Biochemist: The target is a cupin from Chloroflexota, with this sequence: MPLPNRTITVRRWTYPTPPSATSINRLMADEGMRPFTWQNNPNRMFNVRSHGYDKVLWVVSGTLELIAPDENRVYVLRSGDRADIPAGVRHGIKVSQAGVTCYEASQSGKLARR

The starting binder is this nanobody: EVQLQASGGGFVQPGGSLRLSCAASGATSGIYYTGWFRQAPGKEREFVSAIDTSDGYTHYYADSVKGRFTISRDNSKNTVYLQMNSLRAEDTATYYCAWAYDGPYEEAMDYWGQGTQVTVSS

In silico complex, binder last:
Amino acid sequence: MPLPNRTITVRRWTYPTPPSATSINRLMADEGMRPFTWQNNPNRMFNVRSHGYDKVLWVVSGTLELIAPDENRVYVLRSGDRADIPAGVRHGIKVSQAGVTCYEASQSGKLARR
Amino acid sequence: EVQLQASGGGFVQPGGSLRLSCAASGATSGIYYTGWFRQAPGKEREFVSAIDTSDGYTHYYADSVKGRFTISRDNSKNTVYLQMNSLRAEDTATYYCAWAYDGPYEEAMDYWGQGTQVTVSS
Repeated sequence: MPLPNRTITVRRWTYPTPPSATSINRLMADEGMRPFTWQNNPNRMFNVRSHGYDKVLWVVSGTLELIAPDENRVYVLRSGDRADIPAGVRHGIKVSQAGVTCYEASQSGKLARR
Repeated sequence: EVQLQASGGGFVQPGGSLRLSCAASGATSGIYYTGWFRQAPGKEREFVSAIDTSDGYTHYYADSVKGRFTISRDNSKNTVYLQMNSLRAEDTATYYCAWAYDGPYEEAMDYWGQGTQVTVSS
């Protein structure tokens, strides 16, 4: 039986307080991640690509579209939304007209253990 | 294969500025990342900043340096710069540039330069 295809997982913000850079950074650190921040200009496009590591992308402010061509799907991520992008999964990013600020980190990929 | 030459370190008083340079040699094309990492004695090496070439303008910063450090790139010289302003004693470290195909993370780095020392002392 072939292994199941891995897909992007999106989690919405479920905490009672509004999302903030401080709370998101702390949540990521609590999971053992070492996040860094990036931001980009409105309407910026990132070409479809994959990585050899698991990637966590967490929107602090603004909006981006996470393009998942192998799923034939586009996820819209807003403040507080998190995407987990498994190693090897192709994805693209389009920054909204409002711009975006994100925290991003790799997780222990553990491709052989997944 | 990529070789990296880091330079620009030195001794500076708190509040001062330095500019680090990372010159890359070897054929490079397509999407890649150049990052700066630093290691103080007795501490683990930590991410400082990175820049990619996919679009020429994604700039990455650790929270501890955001607003004080600026990363930039001169494609004509295949050189990345780290402008360090408002330096503090805690910025004292050996700074390493590194290069990767896959991402700006330390674990993704394919090639490392030799370090350049930055010392901030009153």

Structural biologist: None of these binders has been made or assayed, so every structure and outcome here is a prediction.

Biochemist: What does G103H do in the binder's CDR3 loop?

Structural biologist: G103 only grazes target Y53. With histidine, the design ranks lower than the starting sequence, which remains the running best. The mutant has no reliable placement on the target, so I can only suggest that the loop needs glycine's small size or backbone freedom.

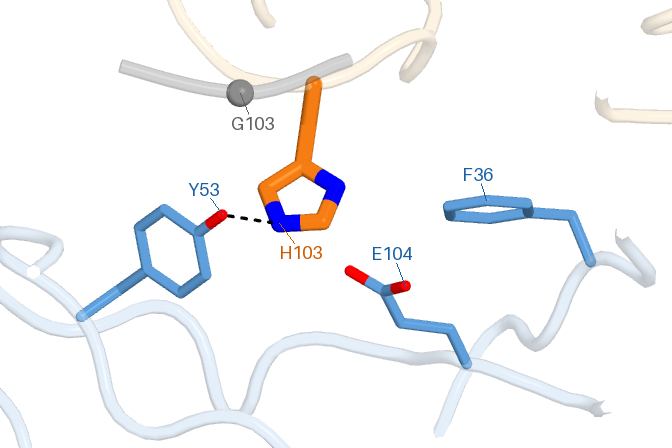
G103H near target F36, Y53 and E104, with the old residue in gray, the new one in orange and the target's residues in blue. Dashes in these pictures mark polar contacts in a single prediction; the discussion ignores those that don't recur across predictions.

Biochemist: What about H59Q, in CDR2?

Structural biologist: H59 makes marginal contact with target T37 and W38. Predicted affinity is lower with glutamine, and the binding geometry becomes uncertain. Such faint original contacts do not explain the loss.

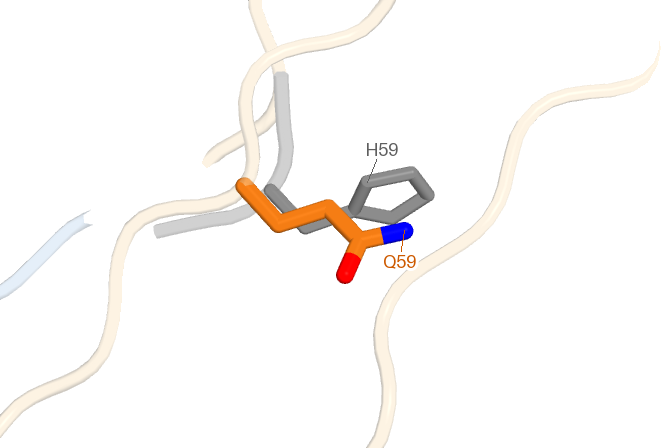
H59Q, with no target residue close enough to be drawn.

Biochemist: How does S54T, in the same loop, fare?

Structural biologist: S54 brushes target R44, F46 and R49. The modelled interface deteriorates, leaving no dependable pose. Threonine branches right beside the backbone, which may crowd this part of the loop.

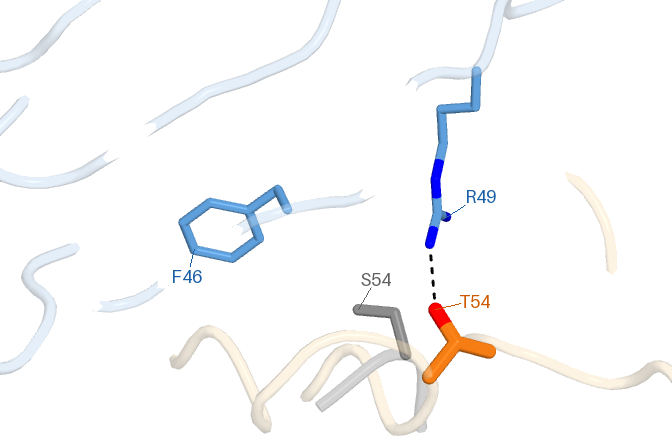
S54T beside target F46 and R49.

Biochemist: And D55W, one position along?

Structural biologist: D55 lies against target R44 and forms a salt bridge with it. Tryptophan is expected to reduce affinity. Its own contacts are unclear, but a bulky, neutral ring is probably a poor substitute for a carboxylate at this polar site.

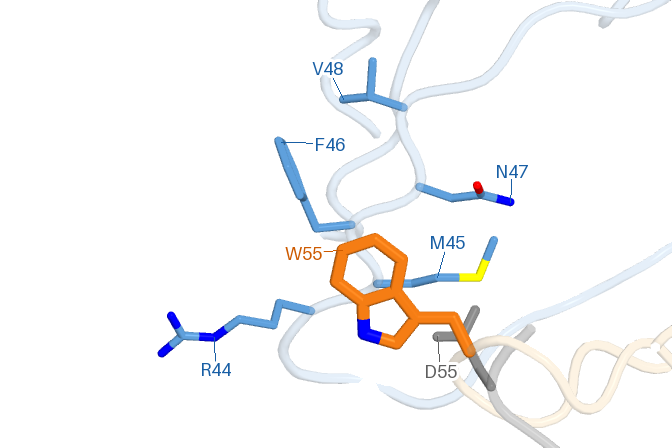
D55W alongside target R44, M45, F46 and N47.

Biochemist: What happens with A108D in CDR3?

Structural biologist: A108 has no consistent contact with the target. The mutation is predicted to destabilize the complex, and no clear binding mode emerges. Contacts offer no explanation, though an added charge could disturb the loop itself.

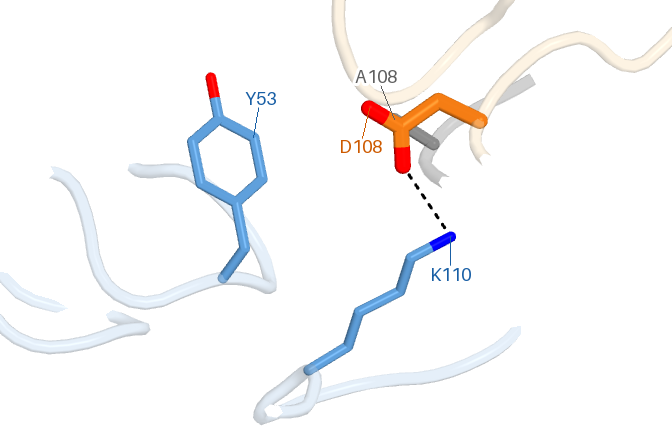
A108D with target Y53 and K110.

Biochemist: What is the effect of Y57G in CDR2?

Structural biologist: Y57 rests against target R44. The glycine design ranks lower and cannot be positioned with confidence. Aromatic rings pair well with arginine's flat, charged end, so losing the ring may cost packing, while glycine may also loosen the loop.

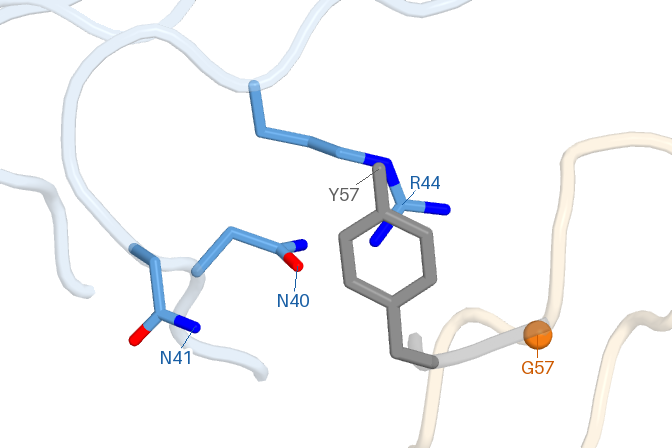
Y57G near target N40, N41 and R44.

Biochemist: How about D102Y in CDR3?

Structural biologist: D102 sits against target H51 and Y53, makes backbone hydrogen bonds to both, and also bonds to the backbone of target G52. Predicted affinity is lower with tyrosine, and the pose is unresolved. A large ring may not fit the close polar network around the short aspartate.

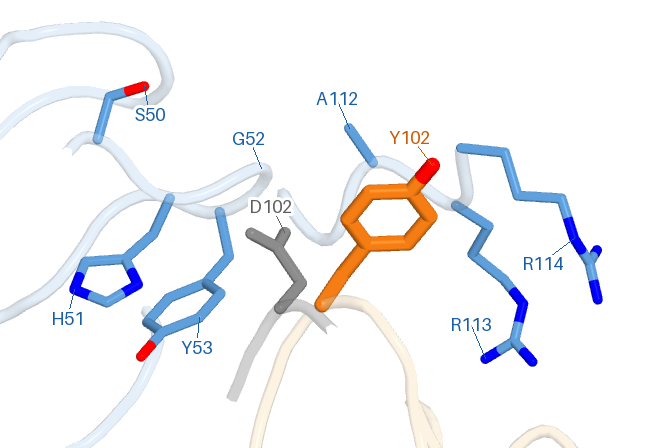
D102Y with target H51, G52, Y53 and nearby residues.

Biochemist: Back in CDR2, what does S54N do?

Structural biologist: It replaces the serine that skims target R44, F46 and R49. The design ranks about the same, so the starting sequence is still the running best. Asparagine lightly touches target R44 and F46. Unlike threonine, it does not branch beside the backbone, which may be why it is tolerated.

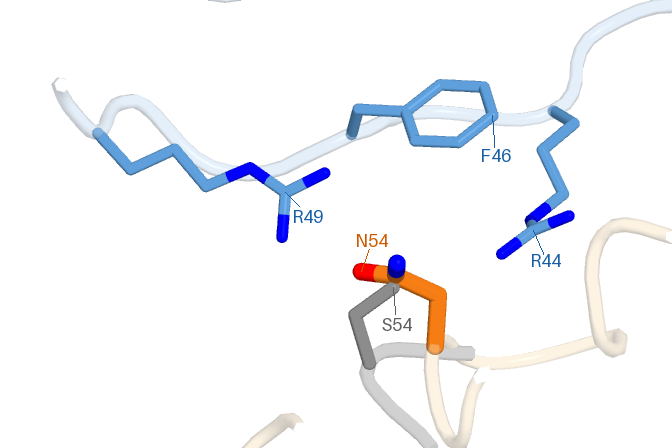
S54N beside target R44, F46 and R49.

Biochemist: And E107F in CDR3?

Structural biologist: E107 forms a salt bridge with target R34. The modelled interface improves greatly, and this design becomes the running best. The salt bridge is gone, but F107 packs against target Y53, S106 and L111. Burying a nonpolar ring against tyrosine and leucine is probably worth more than a charge pair that competes with water.

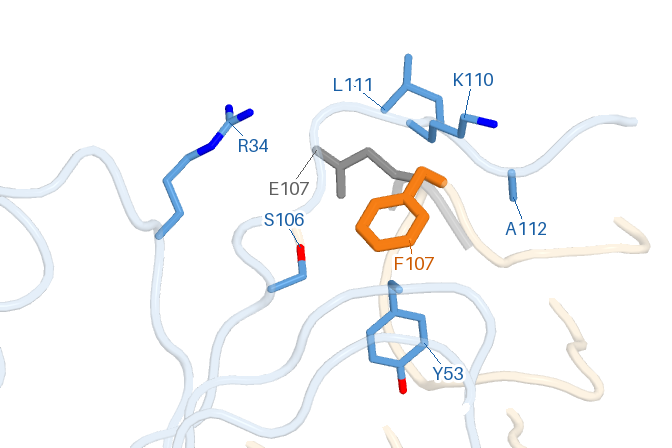
E107F among target R34, Y53, S106 and L111.

Biochemist: With F107 carried forward, what does Y105P do in that loop?

Structural biologist: Y105 nestles against target F36, Y53, A105 and S106, and hydrogen-bonds to target E104 and the backbone of A105 and S106. Proline is predicted to destabilize the complex severely, and no trustworthy pose remains. It has neither an aromatic ring nor a hydroxyl, so it probably gives up both packing and hydrogen bonds.

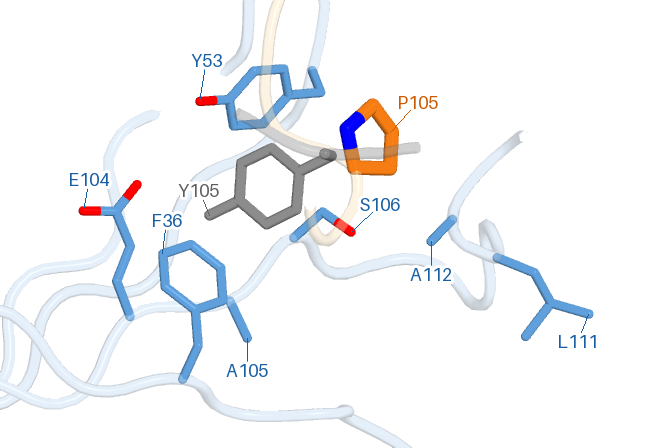
Y105P with target F36, Y53, E104, A105 and S106.

Biochemist: What about Y105K?

Structural biologist: This replaces the same tyrosine, packed against target F36 and Y53 and bonded to target E104. The design ranks far lower than the running best, with its contacts undetermined. Lysine could in principle pair with the glutamate, but a flexible, charged chain seems unable to stand in for the ring.

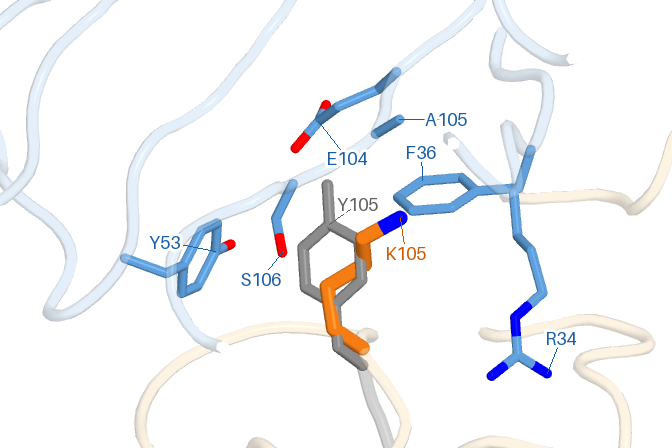
Y105K near target R34, F36, Y53 and E104.

Biochemist: How does Y101R, also in CDR3, turn out?

Structural biologist: Y101 makes no lasting contact with the target. Predicted affinity is higher with arginine, so Y101R+E107F is now the running best. R101 has no steady target partner either, although binder G56 in CDR2 gains a backbone hydrogen bond to target R44. The effect may be indirect, since the arginine's own contacts do not explain it.

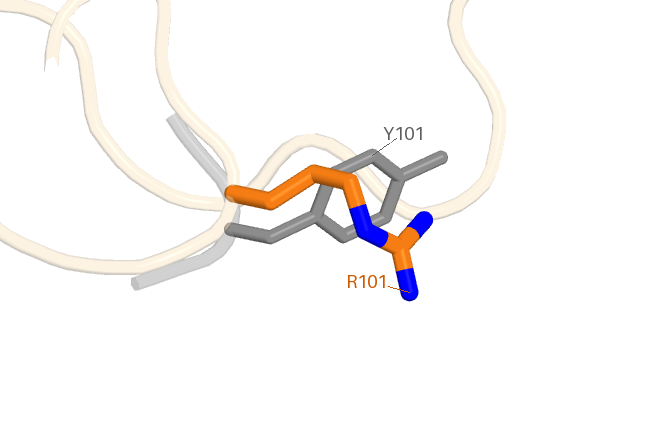
Y101R, with no target residue near enough to be shown.

Biochemist: What does D55E do in CDR2 of that design?

Structural biologist: In the running best, D55 lies against target F46 and hydrogen-bonds to the backbone of target N47. Glutamate is expected to enhance affinity, and it joins the running best. E55 keeps those contacts, adds packing against target N47 and makes a backbone hydrogen bond to target R44, while binder G56 loses its bond to that arginine. The extra methylene plausibly gives better reach while preserving the carboxylate that tryptophan lacks.

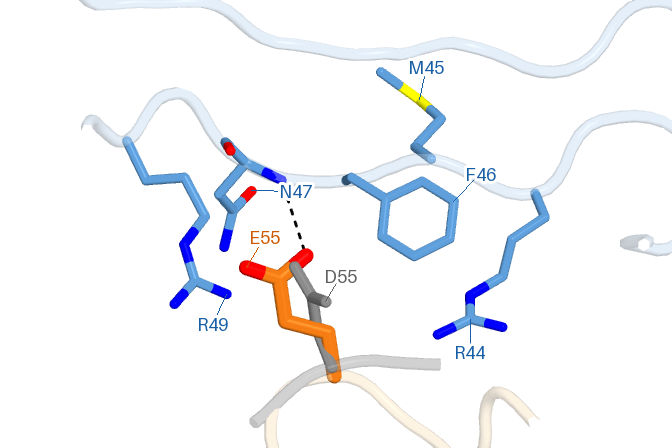
D55E alongside target R44, F46, N47 and R49.

Biochemist: And Y105P, now that E55 and R101 are present?

Structural biologist: Here Y105 contacts target F36, Y53, E104, A105 and S106, with hydrogen bonds to E104 and the A105 backbone. The modelled interface again deteriorates sharply, and the binder has no settled orientation. The two added mutations apparently cannot make up for the missing tyrosine.

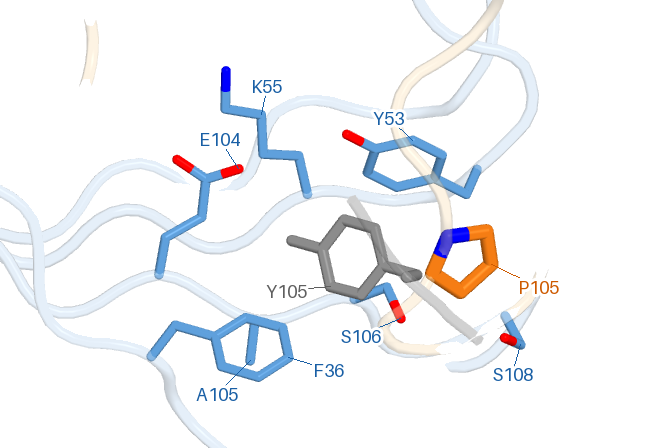
Y105P among target F36, Y53, K55, E104 and S106.

Biochemist: What happens with F107E, which restores the starting residue?

Structural biologist: F107 now lies against target Y53, S106, G109, K110 and L111. Predicted affinity is far lower with glutamate, and the pose is too uncertain to tell whether the salt bridge to target R34 returns. This supports the idea that nonpolar packing matters more here.

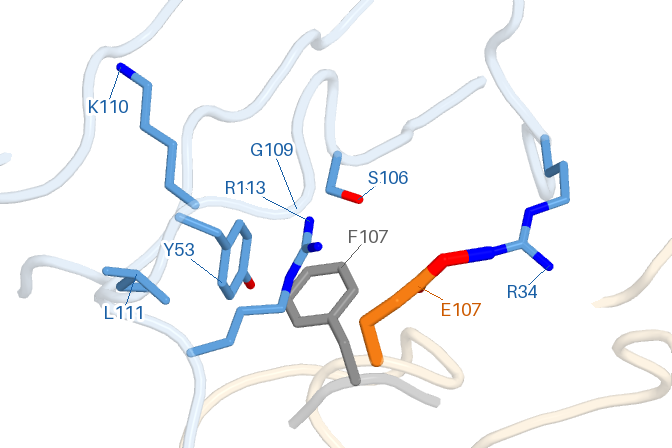
F107E with target R34, Y53, S106, K110 and L111.

Biochemist: How about F107Y?

Structural biologist: The phenylalanine covers that same patch, including target Y53 and L111. The tyrosine design ranks far lower and yields no reliable arrangement. Only a hydroxyl is added, so I infer that the ring's tip has no room for it, or that it would be buried without a hydrogen-bond partner.

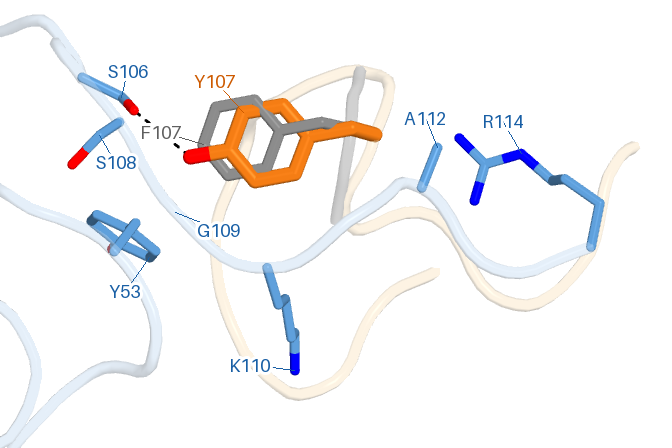
F107Y near target Y53, S106, G109 and K110.

Biochemist: And F107T?

Structural biologist: That replaces the ring lying against target Y53, S106 and the loop from G109 to L111. Threonine is expected to reduce affinity greatly. Its contacts cannot be assigned, but it is probably too short and too polar to span that surface.

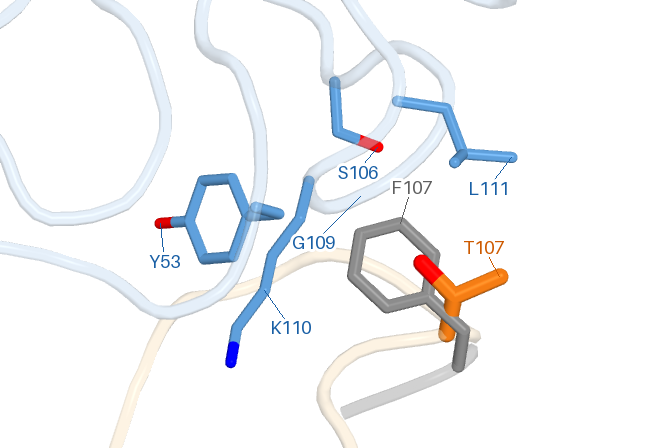
F107T beside target Y53, S106, G109, K110 and L111.

Biochemist: What is the effect of Y105L?

Structural biologist: Y105 combines packing against target F36 and Y53 with hydrogen bonds to target E104 and A105. Leucine is predicted to destabilize the complex strongly, leaving the binding mode undefined. Hydrophobic bulk alone seems insufficient without the flat ring and its hydroxyl.

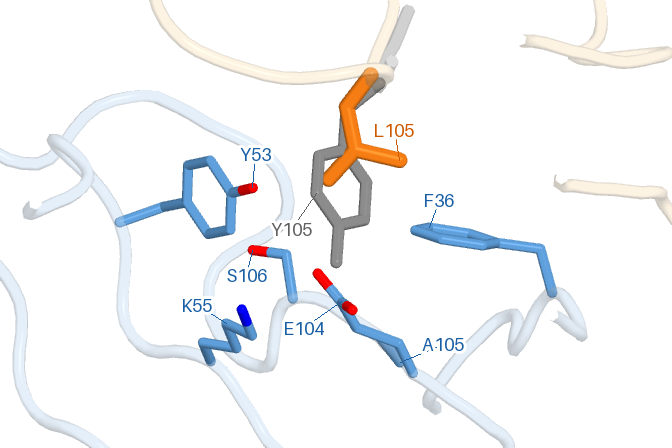
Y105L with target F36, Y53, E104 and A105.

Biochemist: How does Y105R fare?

Structural biologist: It replaces the same tyrosine, set against target F36, Y53 and E104 through S106. The design ranks far lower, with no convincing pose. Arginine has a flat end and can donate hydrogen bonds, but like proline, lysine and leucine, it probably cannot reproduce tyrosine's combination of ring packing and a well-placed hydroxyl.

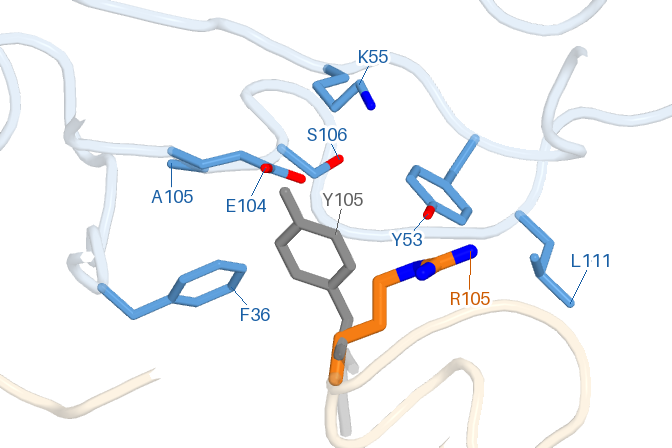
Y105R laid onto the earlier design's pose, near target F36, Y53, K55 and E104.

Biochemist: Which design is best overall?

Structural biologist: D55E+Y101R+E107F, which ranks far higher than the start and has a confidently predicted interface. Its sequence is: EVQLQASGGGFVQPGGSLRLSCAASGATSGIYYTGWFRQAPGKEREFVSAIDTSEGYTHYYADSVKGRFTISRDNSKNTVYLQMNSLRAEDTATYYCAWARDGPYEFAMDYWGQGTQVTVSS

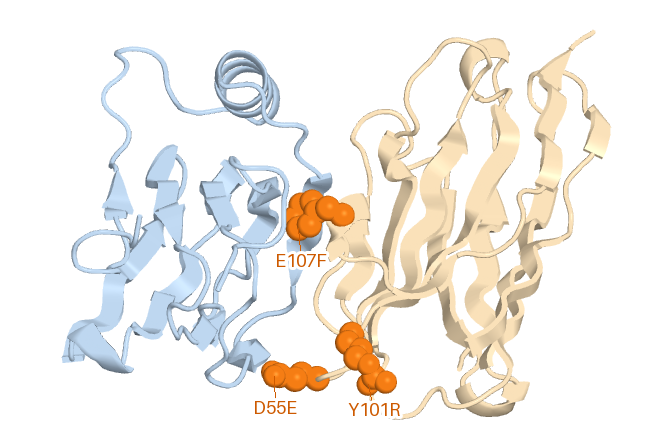
The whole final complex, with the target in pale blue, the binder in pale orange and the side chains of D55E+Y101R+E107F as orange spheres.

Biochemist: So what does this target want from a binder?

Structural biologist: The predictions favor two distinct aromatic residues in CDR3. Tyrosine at binder position 105 packs against target F36 and Y53 while hydrogen-bonding to target E104. Phenylalanine at 107 covers target Y53, S106 and G109 through L111. Nearby, the binder does better with aspartate than tyrosine at 102, with the small G103 and A108, and with arginine at 101, which has no steady target contact.

In CDR2, they favor an acidic side chain at 55, preferably glutamate, against target F46 and N47, and tyrosine over glycine at 57, beside target R44. Serine and asparagine serve about equally at 54.

Other modelled contacts come from positions that are never mutated, so their preferences are unknown. Binder F47, Y60 and P104 rest against target F36, and binder Y33 hydrogen-bonds to target R49. Binder Y61 pairs backbone to backbone with target T37, which binder K66 also touches, and binder D63 bonds to target N25 and Y103.

The predictions argue most strongly against proline, leucine or a positive charge at binder position 105, and against charged or polar groups at 107, even tyrosine's single hydroxyl. They also disfavor tryptophan at 55, threonine at 54 and glutamine at 59, the last two showing that a residue with little target contact is not necessarily free to change.